The target was an anti-anti-sigma factor from an unclassified Streptomyces.

Target sequence: MHVDTSVRGNTASISPHCEIDIHTLPQVEAAFAALPSTVTDVTLDLADAPFMDIAGLHLLVGARRAALARHGTLTVTGLSPQPHRLLLIAHRTFPGTHFGEFLPGDITLTV

Starting binder sequence: FLELIDRLLRRVRRAAPGGSPAARALAEFLEYAKEVWEEEEGEVDPDDVRLVRSLFGEPFEEQMERLAAAQ

Structure prediction before any mutation:
């Protein structure tokens, strides 16, 4: 299982085809580091990453900070049920990390 | 499965008074996780069990502390 990267102008998509954990994290981080400096907006597509542990949360924190530092964005798509629940829990536990920005739709706002 | 979470929470709460910010963060994490997983109906997702079991591992305090520092 490997990490696919697709670059189109100012945007890139990084698609891990593996679990996101302490063992695979370096490969995903390397994909982010390899992006051309012209890329400002990155999408992390997790459709083929059905599991994420705490190492994945660290990845998201670092990637978001890097995107902000280059005046760009980081978007997460394709959240499987377990990573989605992990982000919900992390958002409530660590509100200053802005994990809620990766969540599709804000259920609490619709109430 | 919720029994596993309760065991871990009791262990962390024993360390939390006068403990590190990481211990408090882990306790909050587990409380919210329990709420999220109690809302789930039907079978327990094996990947959620896998996540919780990783929290019994050696690096959980360091990982939680890094997240707390990042907020």
């Amino acid at each position: 299982m490997h990490v696919d990267t697709s670059v189109r102008g100012n945007t890139a998509s990084i698609s891990p085809h593996c679990e996101i954990d302490i063992h695979t994290l370096p490969q995903v981080e390397a994909a982010f580091a390899a992006l051309p400096s012209t890329v400002t907006d990155v999408t992390l597509d997790l459709a083929d990453a059905p599991f994420m542990d705490i190492a994945g949360l660290h990845l998201l924190v670092g990637a978001r900070r890097a995107a902000l530092a280059r005046h760009g964005t980081l978007t997460v798509t394709g959240l499987s049920p377990q990573p989605h629940r992990l982000l919900l829990i992390a958002h409530r536990t660590f509100p200053g990390t802005h994990f809620g920005e990766f969540l599709p739709g804000d259920i609490t706002l619709t109430v | 499965f919720l029994e596993l979470i309760d065991r871990l929470l009791r262990r962390v709460r024993r360390a939390a008074p006068g403990g590190s910010p990481a211990a408090r963060a882990l306790a909050e994490f587990l409380e919210y996780a329990k709420e999220v997983w109690e809302e789930e109906e039907g079978e327990v997702d094996p990947d959620d069990v896998r996540l919780v079991r990783s929290l019994f591992g050696e690096p959980f305090e360091e990982q939680m502390e890094r997240l707390a520092a990042a907020q």

All structures and outcomes below were computed rather than measured, so they are plausible but unverified predictions.

Design 1 made Y32N+W37F in helix 2 of the starting binder. Tyr32 had rested on target Arg92 and Thr93, and Trp37 on target Ile89. Computed binding went up, and this became the baseline. Asn32 stayed against target Arg92 and hydrogen-bonded to Thr93, while Phe37 touched target Arg85 as well as Ile89. Binder Glu28, Val36 and Leu51 also gained contacts, so the smaller side chains may have let the binder settle closer.

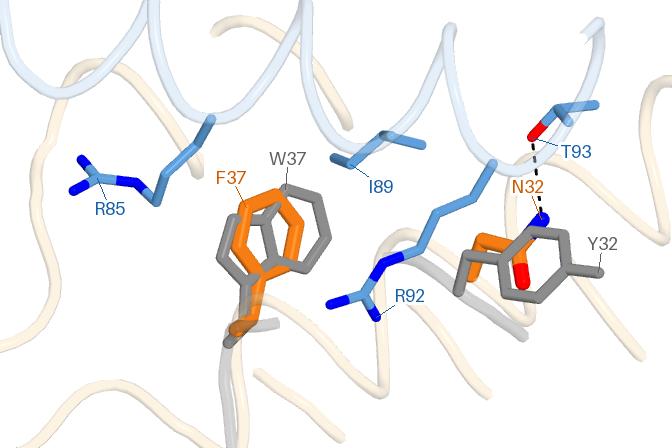
Y32N+W37F near target Arg85, Ile89, Arg92 and Thr93, with old side chains gray, new ones orange and target residues blue. These views use one predicted model apiece and draw its polar contacts as dashes; a bond that most other predictions lack is treated as absent in the text.

Design 2 tried A33V+E40Y, also in helix 2, where Ala33 touched target Ile89 and Glu40 formed a salt bridge with target Arg85. Computed binding hardly moved, and the baseline stayed. Val33 kept the same partner, Tyr40 made no lasting contact, and binder Val36 and Phe37 lost some packing. The salt bridge appeared dispensable.

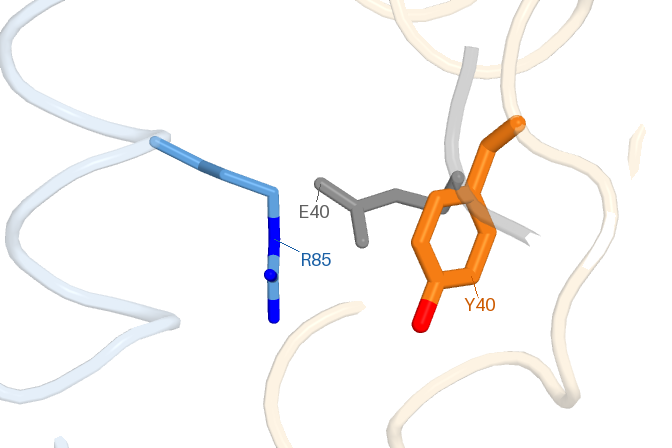
E40Y beside target Arg85.

Design 3 combined E40Y+R50H. Besides the Glu40 bridge to target Arg85, this changed Arg50 in helix 3, which paired with target Glu19 and Asp21 and lay on target Phe51. It matched the baseline in silico and was not kept. Both new rings packed, Tyr40 on target Arg85 and His50 on target Phe51, but the salt bridges were gone. Exposed charge pairs compete with water, which may explain the low cost.

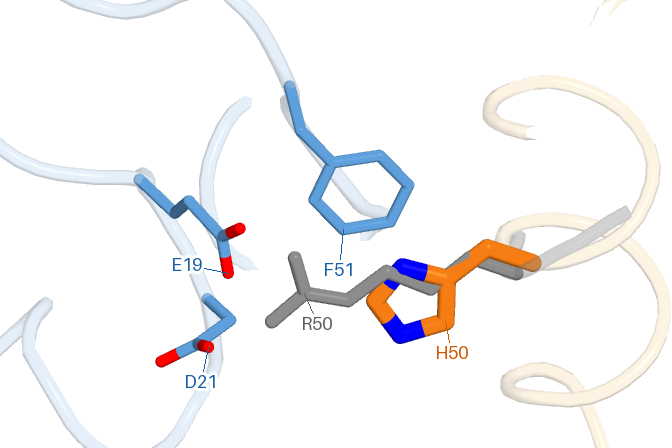
R50H with target Glu19, Asp21 and Phe51.

Design 4 introduced A25E+N32D+E35H+R50K. Ala25 had touched target Phe94, Asn32 hydrogen-bonded to target Thr93, Glu35 paired with target Arg92, and Arg50 with target Glu19 and Asp21. The set was predicted to diminish binding sharply and was dropped. No reliable binding arrangement emerged, so new contacts could not be read. A charge at position 25, facing an aromatic ring, was one plausible cause among the four mutations.

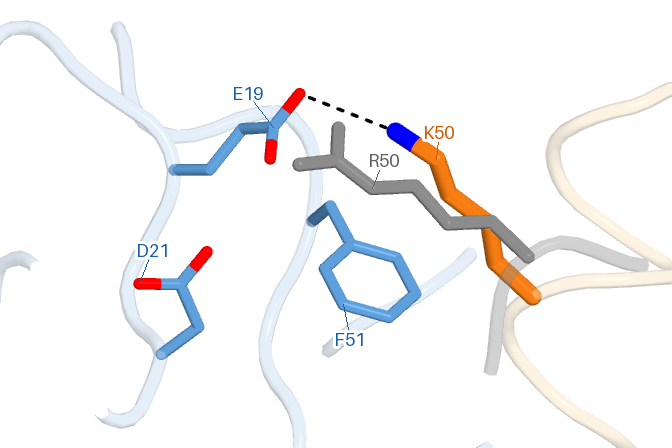
R50K near target Glu19, Asp21 and Phe51.

Design 5 carried F29Y+E40D+E58S. Phe29 in helix 2 sat among target Ile54, Leu86, Ile89 and Thr93, Glu40 bridged to target Arg85, and the loop residue Glu58 had no regular partner. Expected affinity was essentially unchanged, leaving the baseline in place. Tyr29 held target Leu86 and Ile89, Asp40 only grazed target Arg85, and Ser58 stayed clear. Keeping an aromatic ring at 29 probably preserved the packing that mattered.

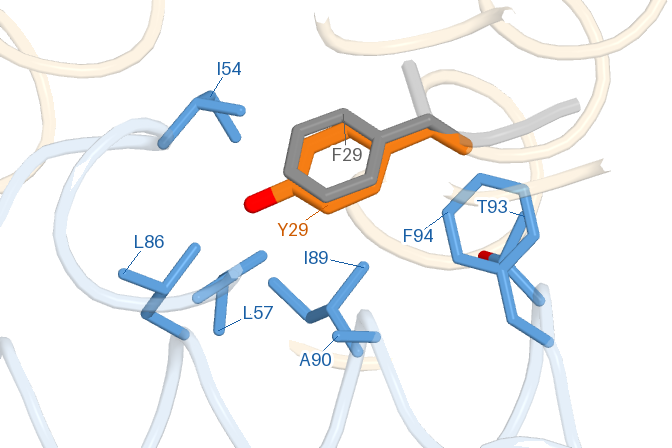
F29Y among target Ile54, Leu86, Ile89 and Thr93.

Design 6 tested E35P+D47M, replacing the helix 2 partner of target Arg92 and a helix 3 aspartate that lay on target Phe51 and Gln82. There was neither a predicted gain nor a loss, and it was set aside. Pro35 scarcely reached target Arg92, while Met47 kept both neighbors. This salt bridge also seemed optional, although proline's tendency to disrupt helices made the tolerance surprising.

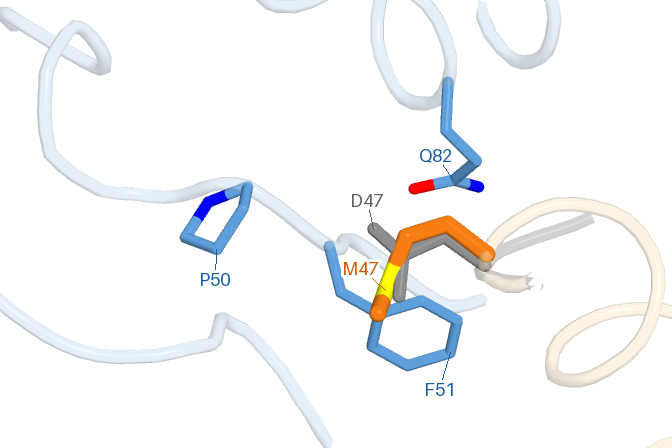
D47M with target Pro50, Phe51 and Gln82.

Design 7 made E40R+F60A. Glu40 had paired with target Arg85, and Phe60 in helix 4 had leaned on target Ile54. It outperformed the baseline in silico and replaced it. Arg40 packed against target Arg85 despite their like charges, Ala60 lost touch with the target, and binder Val36 gained target Arg92. These contacts did not readily explain the improvement.

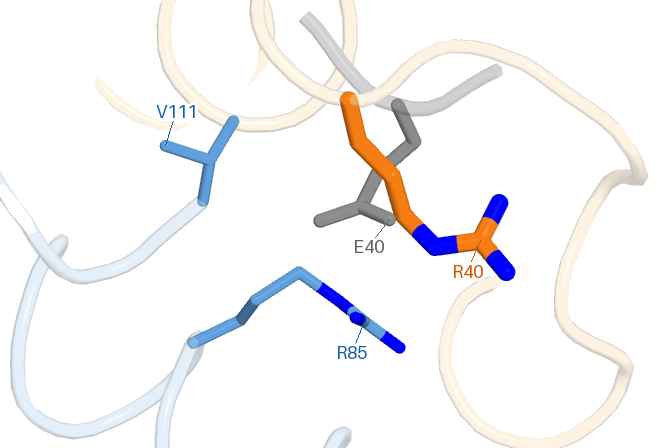
E40R near target Arg85 and Val111.

Design 8 tried A25S+F29L+R50H. Ala25 had touched target Phe94, Phe29 had covered target Leu86, Ile89 and Thr93, and Arg50 had paired with target Glu19 and Asp21. Computed binding fell steeply, and the baseline stood. The binder could not be placed with confidence. Since His50 had been tolerated in design 3, suspicion fell on helix 2, where a polar group at 25 or the missing ring at 29 may have spoiled the hydrophobic fit.

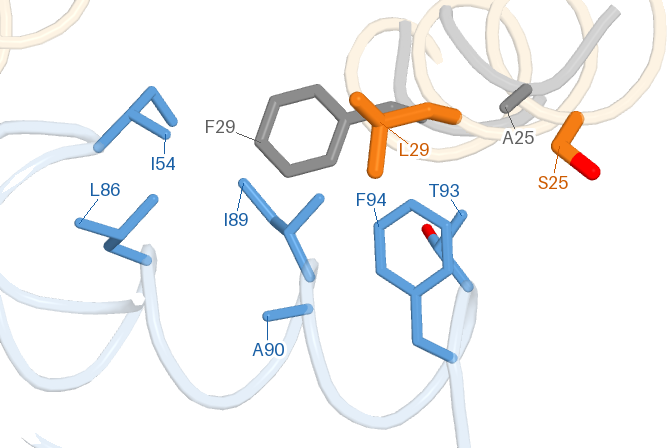
F29L and A25S, overlaid on the baseline complex, near target Leu86, Ile89, Thr93 and Phe94.

Design 9 paired R50M+L67D. Arg50 held its salt bridges to target Glu19 and Asp21, and Leu67 in helix 4 nestled among target Leu57, His58, Phe94 and Phe99. A large predicted loss ruled it out, and no dependable bound structure was obtained. Asp67 was the likelier cause, because burying a carboxylate among mostly nonpolar side chains strips away its water with little in return.

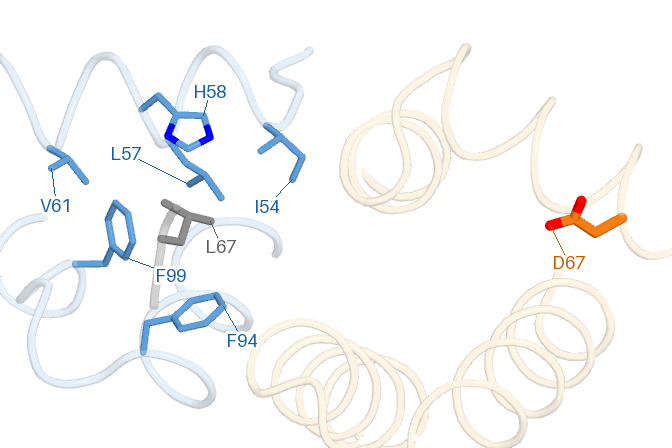
L67D, overlaid on the baseline complex, among target Leu57, His58, Phe94 and Phe99.

Design 10 brought in V36I+G42L+L51F+M64L. Val36 had touched target Arg85, Leu88, Ile89 and Arg92, while the loop residue Gly42 had no steady contact. Leu51 in helix 3 had met target Asp53 and Leu86, and Met64 in helix 4 target Ile54 and Phe94. The combination was predicted to boost binding and became the baseline. Binder Phe51 spread across target Phe51, Asp53, Ile54, Gln82 and Leu86. Leu42 reached target Arg85, Ile36 kept all its partners except that arginine, and Leu64 kept both of its own. Binder Arg40 shifted from target Arg85 to Leu88, and binder Glu43 made a backbone hydrogen bond with target Arg85. Fuller nonpolar packing and relief of the charge repulsion probably helped, though no mutation could be credited alone.

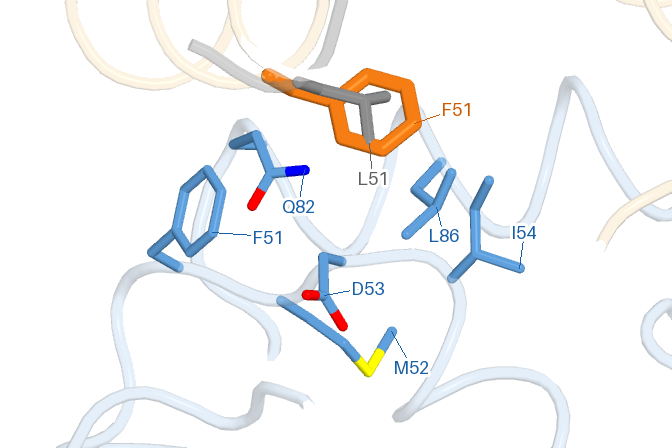
L51F with target Phe51, Asp53, Ile54, Gln82 and Leu86.

Design 11 made L9I+V44P+D47N. Neither Leu9 in helix 1 nor Val44 in a loop had regularly touched the target, and Asp47 lay on target Phe51 and Gln82. Computed binding rose, so all three were carried forward. Asn47 kept its packing and added a hydrogen bond to the backbone of target Pro50, plausibly because an amide can donate one where a carboxylate cannot. Pro44 just brushed target Arg85 and may have stiffened the loop, while Ile9 remained away from the interface.

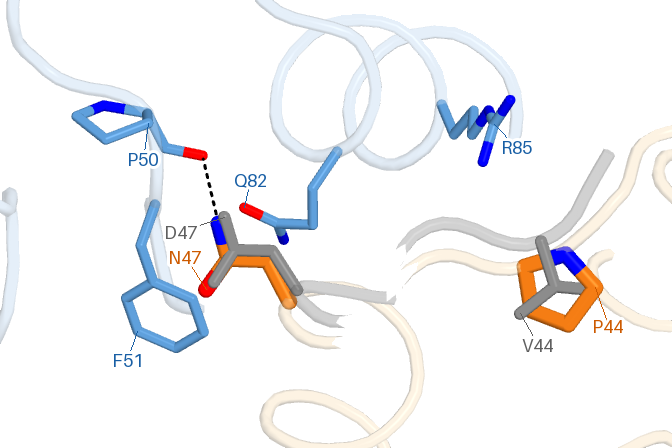
D47N and V44P near target Pro50, Phe51, Gln82 and Arg85.

Design 12 tested E28R+L64N. Glu28 in helix 2 had rested on target Thr93, and Leu64 on target Ile54 and Phe94. The pair was expected to reduce affinity greatly and was discarded. Arg28 hardly met target Thr93, Asn64 made no stable contact, and binder Gln63 and Leu67 lost their hold on target His58, with Leu67 also leaving target Leu57. A small polar residue at 64 likely loosened helix 4 from its hydrophobic seat.

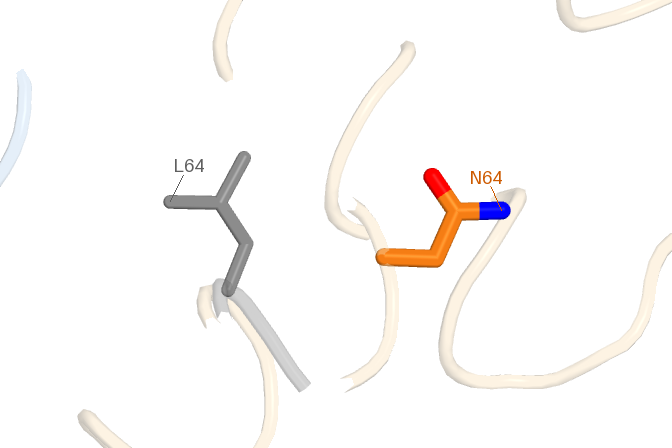
L64N, with the baseline binder overlaid on the variant and no target residue near enough to draw.

Design 13 tried F51K+A68W. Binder Phe51 had covered target Phe51, Asp53, Ile54 and Leu86, and Ala68 in helix 4 had touched target Phe94. It badly underperformed the baseline in silico and was not kept. Lys51 only skimmed the ring's former neighbors and formed no salt bridge with target Asp53, while Trp68 still met target Phe94. A thin, charged chain was probably a poor substitute for the ring, although the bulky tryptophan may have contributed.

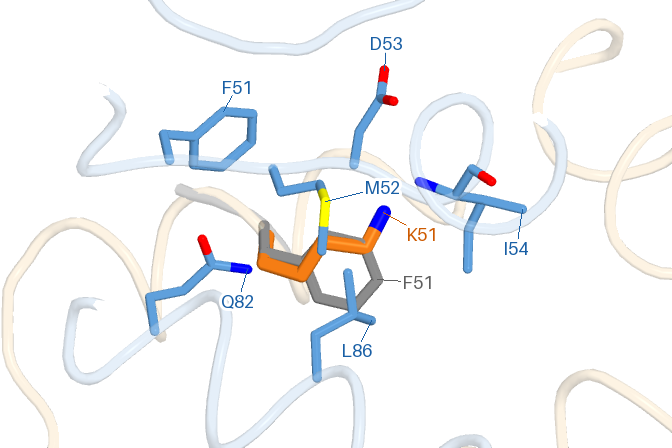
F51K near target Phe51, Asp53, Ile54 and Leu86.

Design 14 placed E28N+A33W+R40V along helix 2, where the old residues touched target Thr93, Ile89 and Leu88, respectively. Computed binding went down substantially, so the baseline held. Trp33 reached target Leu86 as well as Ile89, but Asn28 made only glancing contact and Val40 had no steady partner. Binder Glu39 lost its salt bridge to target Arg92, and binder Glu43 its hydrogen bond to target Arg85. The indole may have wedged the helices apart at a spot that had accepted alanine and valine.

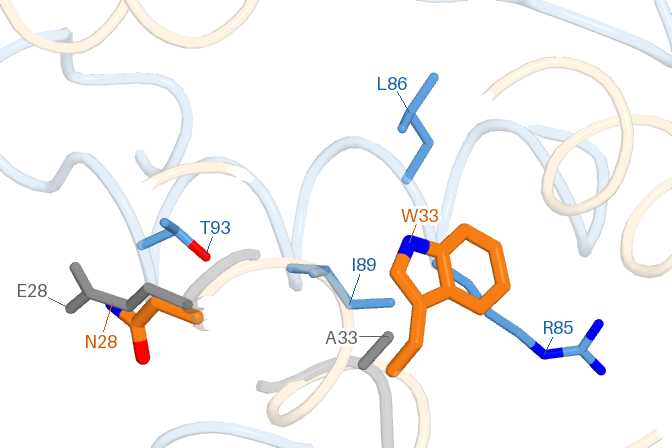
A33W and E28N near target Leu86, Ile89 and Thr93.

Design 15 combined I36W+L42A+D48E+Q71M. Ile36 had packed on target Leu88, Ile89 and Arg92, and Leu42 on target Arg85, with which Asp48 in helix 3 formed a salt bridge. The terminal Gln71 had touched target Phe94, Gly96 and Thr97, hydrogen-bonding to the Gly96 backbone. The result was a heavy predicted loss, and none was retained. Trp36 shifted to target Arg85 and Leu88, Ala42 lost contact, and Met71 could not make the hydrogen bond, though Glu48 kept the salt bridge. Binder Glu39, Arg40 and Glu43 also lost contacts, suggesting a disturbed fit around the end of helix 2.

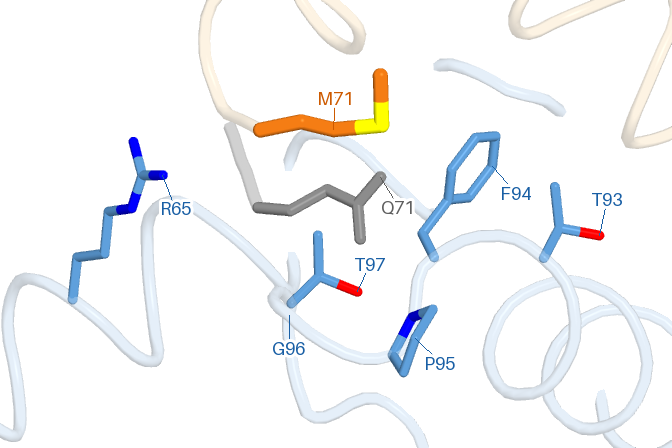
Q71M with target Phe94, Gly96 and Thr97.

Design 16 made A22G+A33T in helix 2. Ala22 had no consistent target contact, and Ala33 touched target Ile89. The pair was expected to enhance affinity and became the baseline. Thr33 stayed on target Ile89, Gly22 remained out of contact, and binder Ala25 regained its packing on target Phe94. The helix may have reseated slightly, but the contacts gave little explanation, and the similarly sized Val33 had brought no gain in design 2.

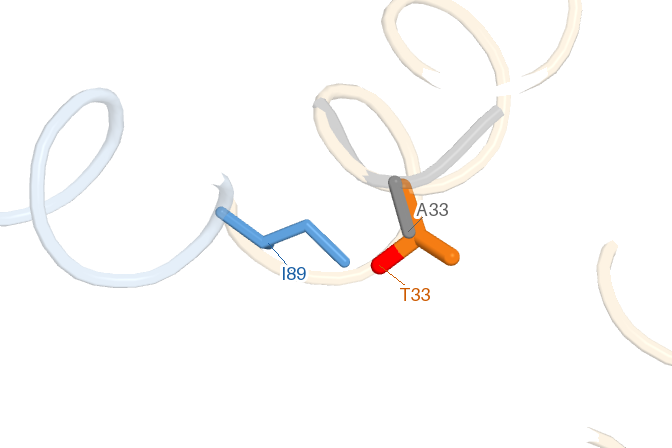
A33T beside target Ile89.

Design 17 tested I36V+L42I+L67P. Ile36 had touched target Leu88, Ile89 and Arg92, Leu42 target Arg85 and Val111, and Leu67 target Leu57, His58 and Phe94. These mutations were predicted to diminish binding severely and were dropped. Each new residue lost a target partner: Val36 lost Arg92, Ile42 lost Val111, and Pro67 lost Leu57. Binder Gln71 also gave up its hydrogen bond to target Gly96. Proline probably both underfilled the leucine's site and distorted the end of helix 4.

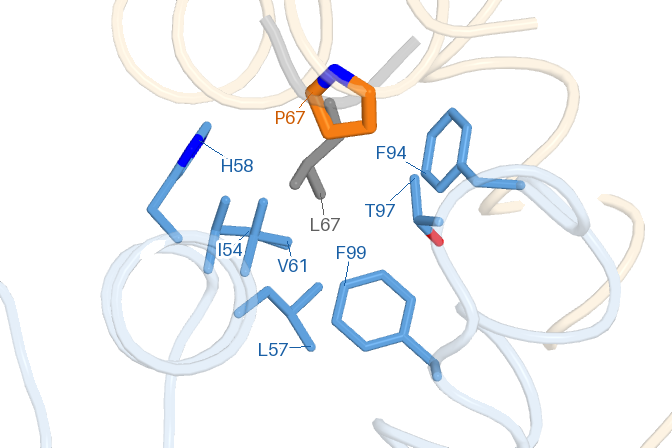
L67P among target Leu57, His58, Phe94 and Phe99.

Design 18 introduced I36D+D48Q+L67V. Ile36 had lain on target Leu88, Ile89 and Arg92, Asp48 had paired with target Arg85, and Leu67 had sat against target Leu57, His58 and Phe94. It fell far below the baseline in silico and was rejected. With no trustworthy complex to inspect, the possible causes were a charge on a largely nonpolar patch at 36, the missing charge at 48, and too short a side chain at 67.

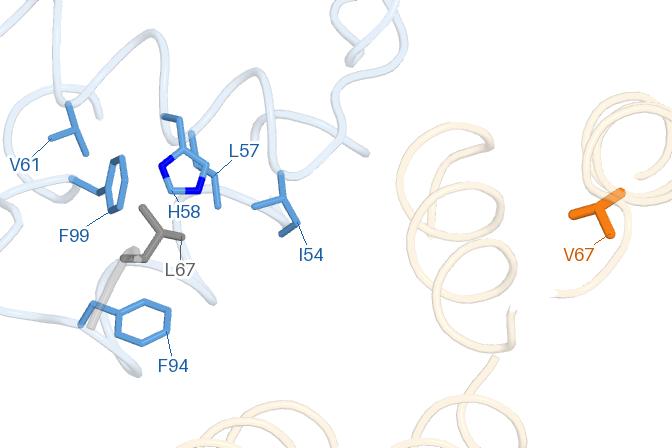
L67V, overlaid on the baseline complex, near target Leu57, His58 and Phe94.

Design 19 carried D48E+F51A+Q63A. Asp48 had bridged to target Arg85, and binder Phe51 had covered target Phe51, Asp53, Ile54 and Leu86. Gln63 in helix 4 had touched target Ile54 and made a backbone hydrogen bond with target His58. Computed binding dropped sharply, and the baseline remained. Glu48 and Ala63 preserved their predecessors' contacts, whereas Ala51 reached only target Gln82. Removing the ring was therefore the likeliest cause, in line with design 13.

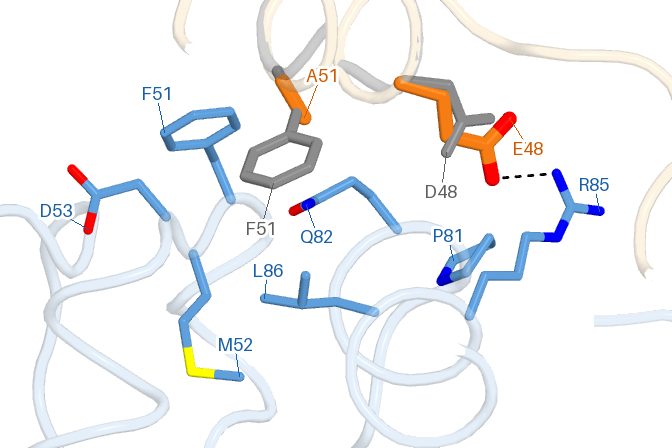
F51A and D48E near target Phe51, Asp53, Gln82, Arg85 and Leu86.

The best design overall was design 16, which accumulated the mutations of designs 1, 7, 10, 11 and 16. It far outperformed the starting binder in silico, and its interface was modelled with confidence.

Final binder sequence: FLELIDRLIRRVRRAAPGGSPGARALAEFLENTKEIFEERELEPDPNDVRFVRSLFGEPAEEQLERLAAAQ

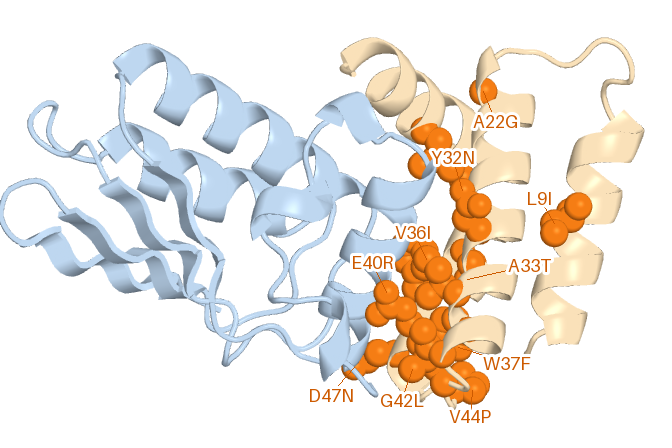
The final complex, with the target pale blue, the binder pale orange and side chains that differ from the start shown as orange spheres.

The predictions favored well-fitted hydrophobic side chains in three places, though mutations always came in groups and single-position preferences were inferred. In binder helix 2, an aromatic residue at 29 and isoleucine at 36 covered the target stretch from Leu86 to Thr93, with small residues at 25 and 33 and a loop leucine at 42 reaching target Arg85 and Val111. In helix 3, phenylalanine at 51 spanned target Phe51, Ile54 and Leu86. In helix 4, leucines at 64 and 67 engaged target Ile54, Leu57, His58 and Phe94.

Around this core, the predictions favored neutral hydrogen-bonding amides: binder Asn32 to target Thr93, Asn47 to the target Pro50 backbone, and Gln71 to the target Gly96 backbone. The salt bridges from binder positions 35, 40 and 50 could be given up with little predicted cost, while Asp48, paired with target Arg85, and Glu28 were never replaced without an accompanying predicted loss. The designs that fared worst suggested avoiding charged or polar groups at binder positions 25, 36, 51, 64 and 67, smaller side chains at 29, 42, 51 and 67, and tryptophan at 33 or 36.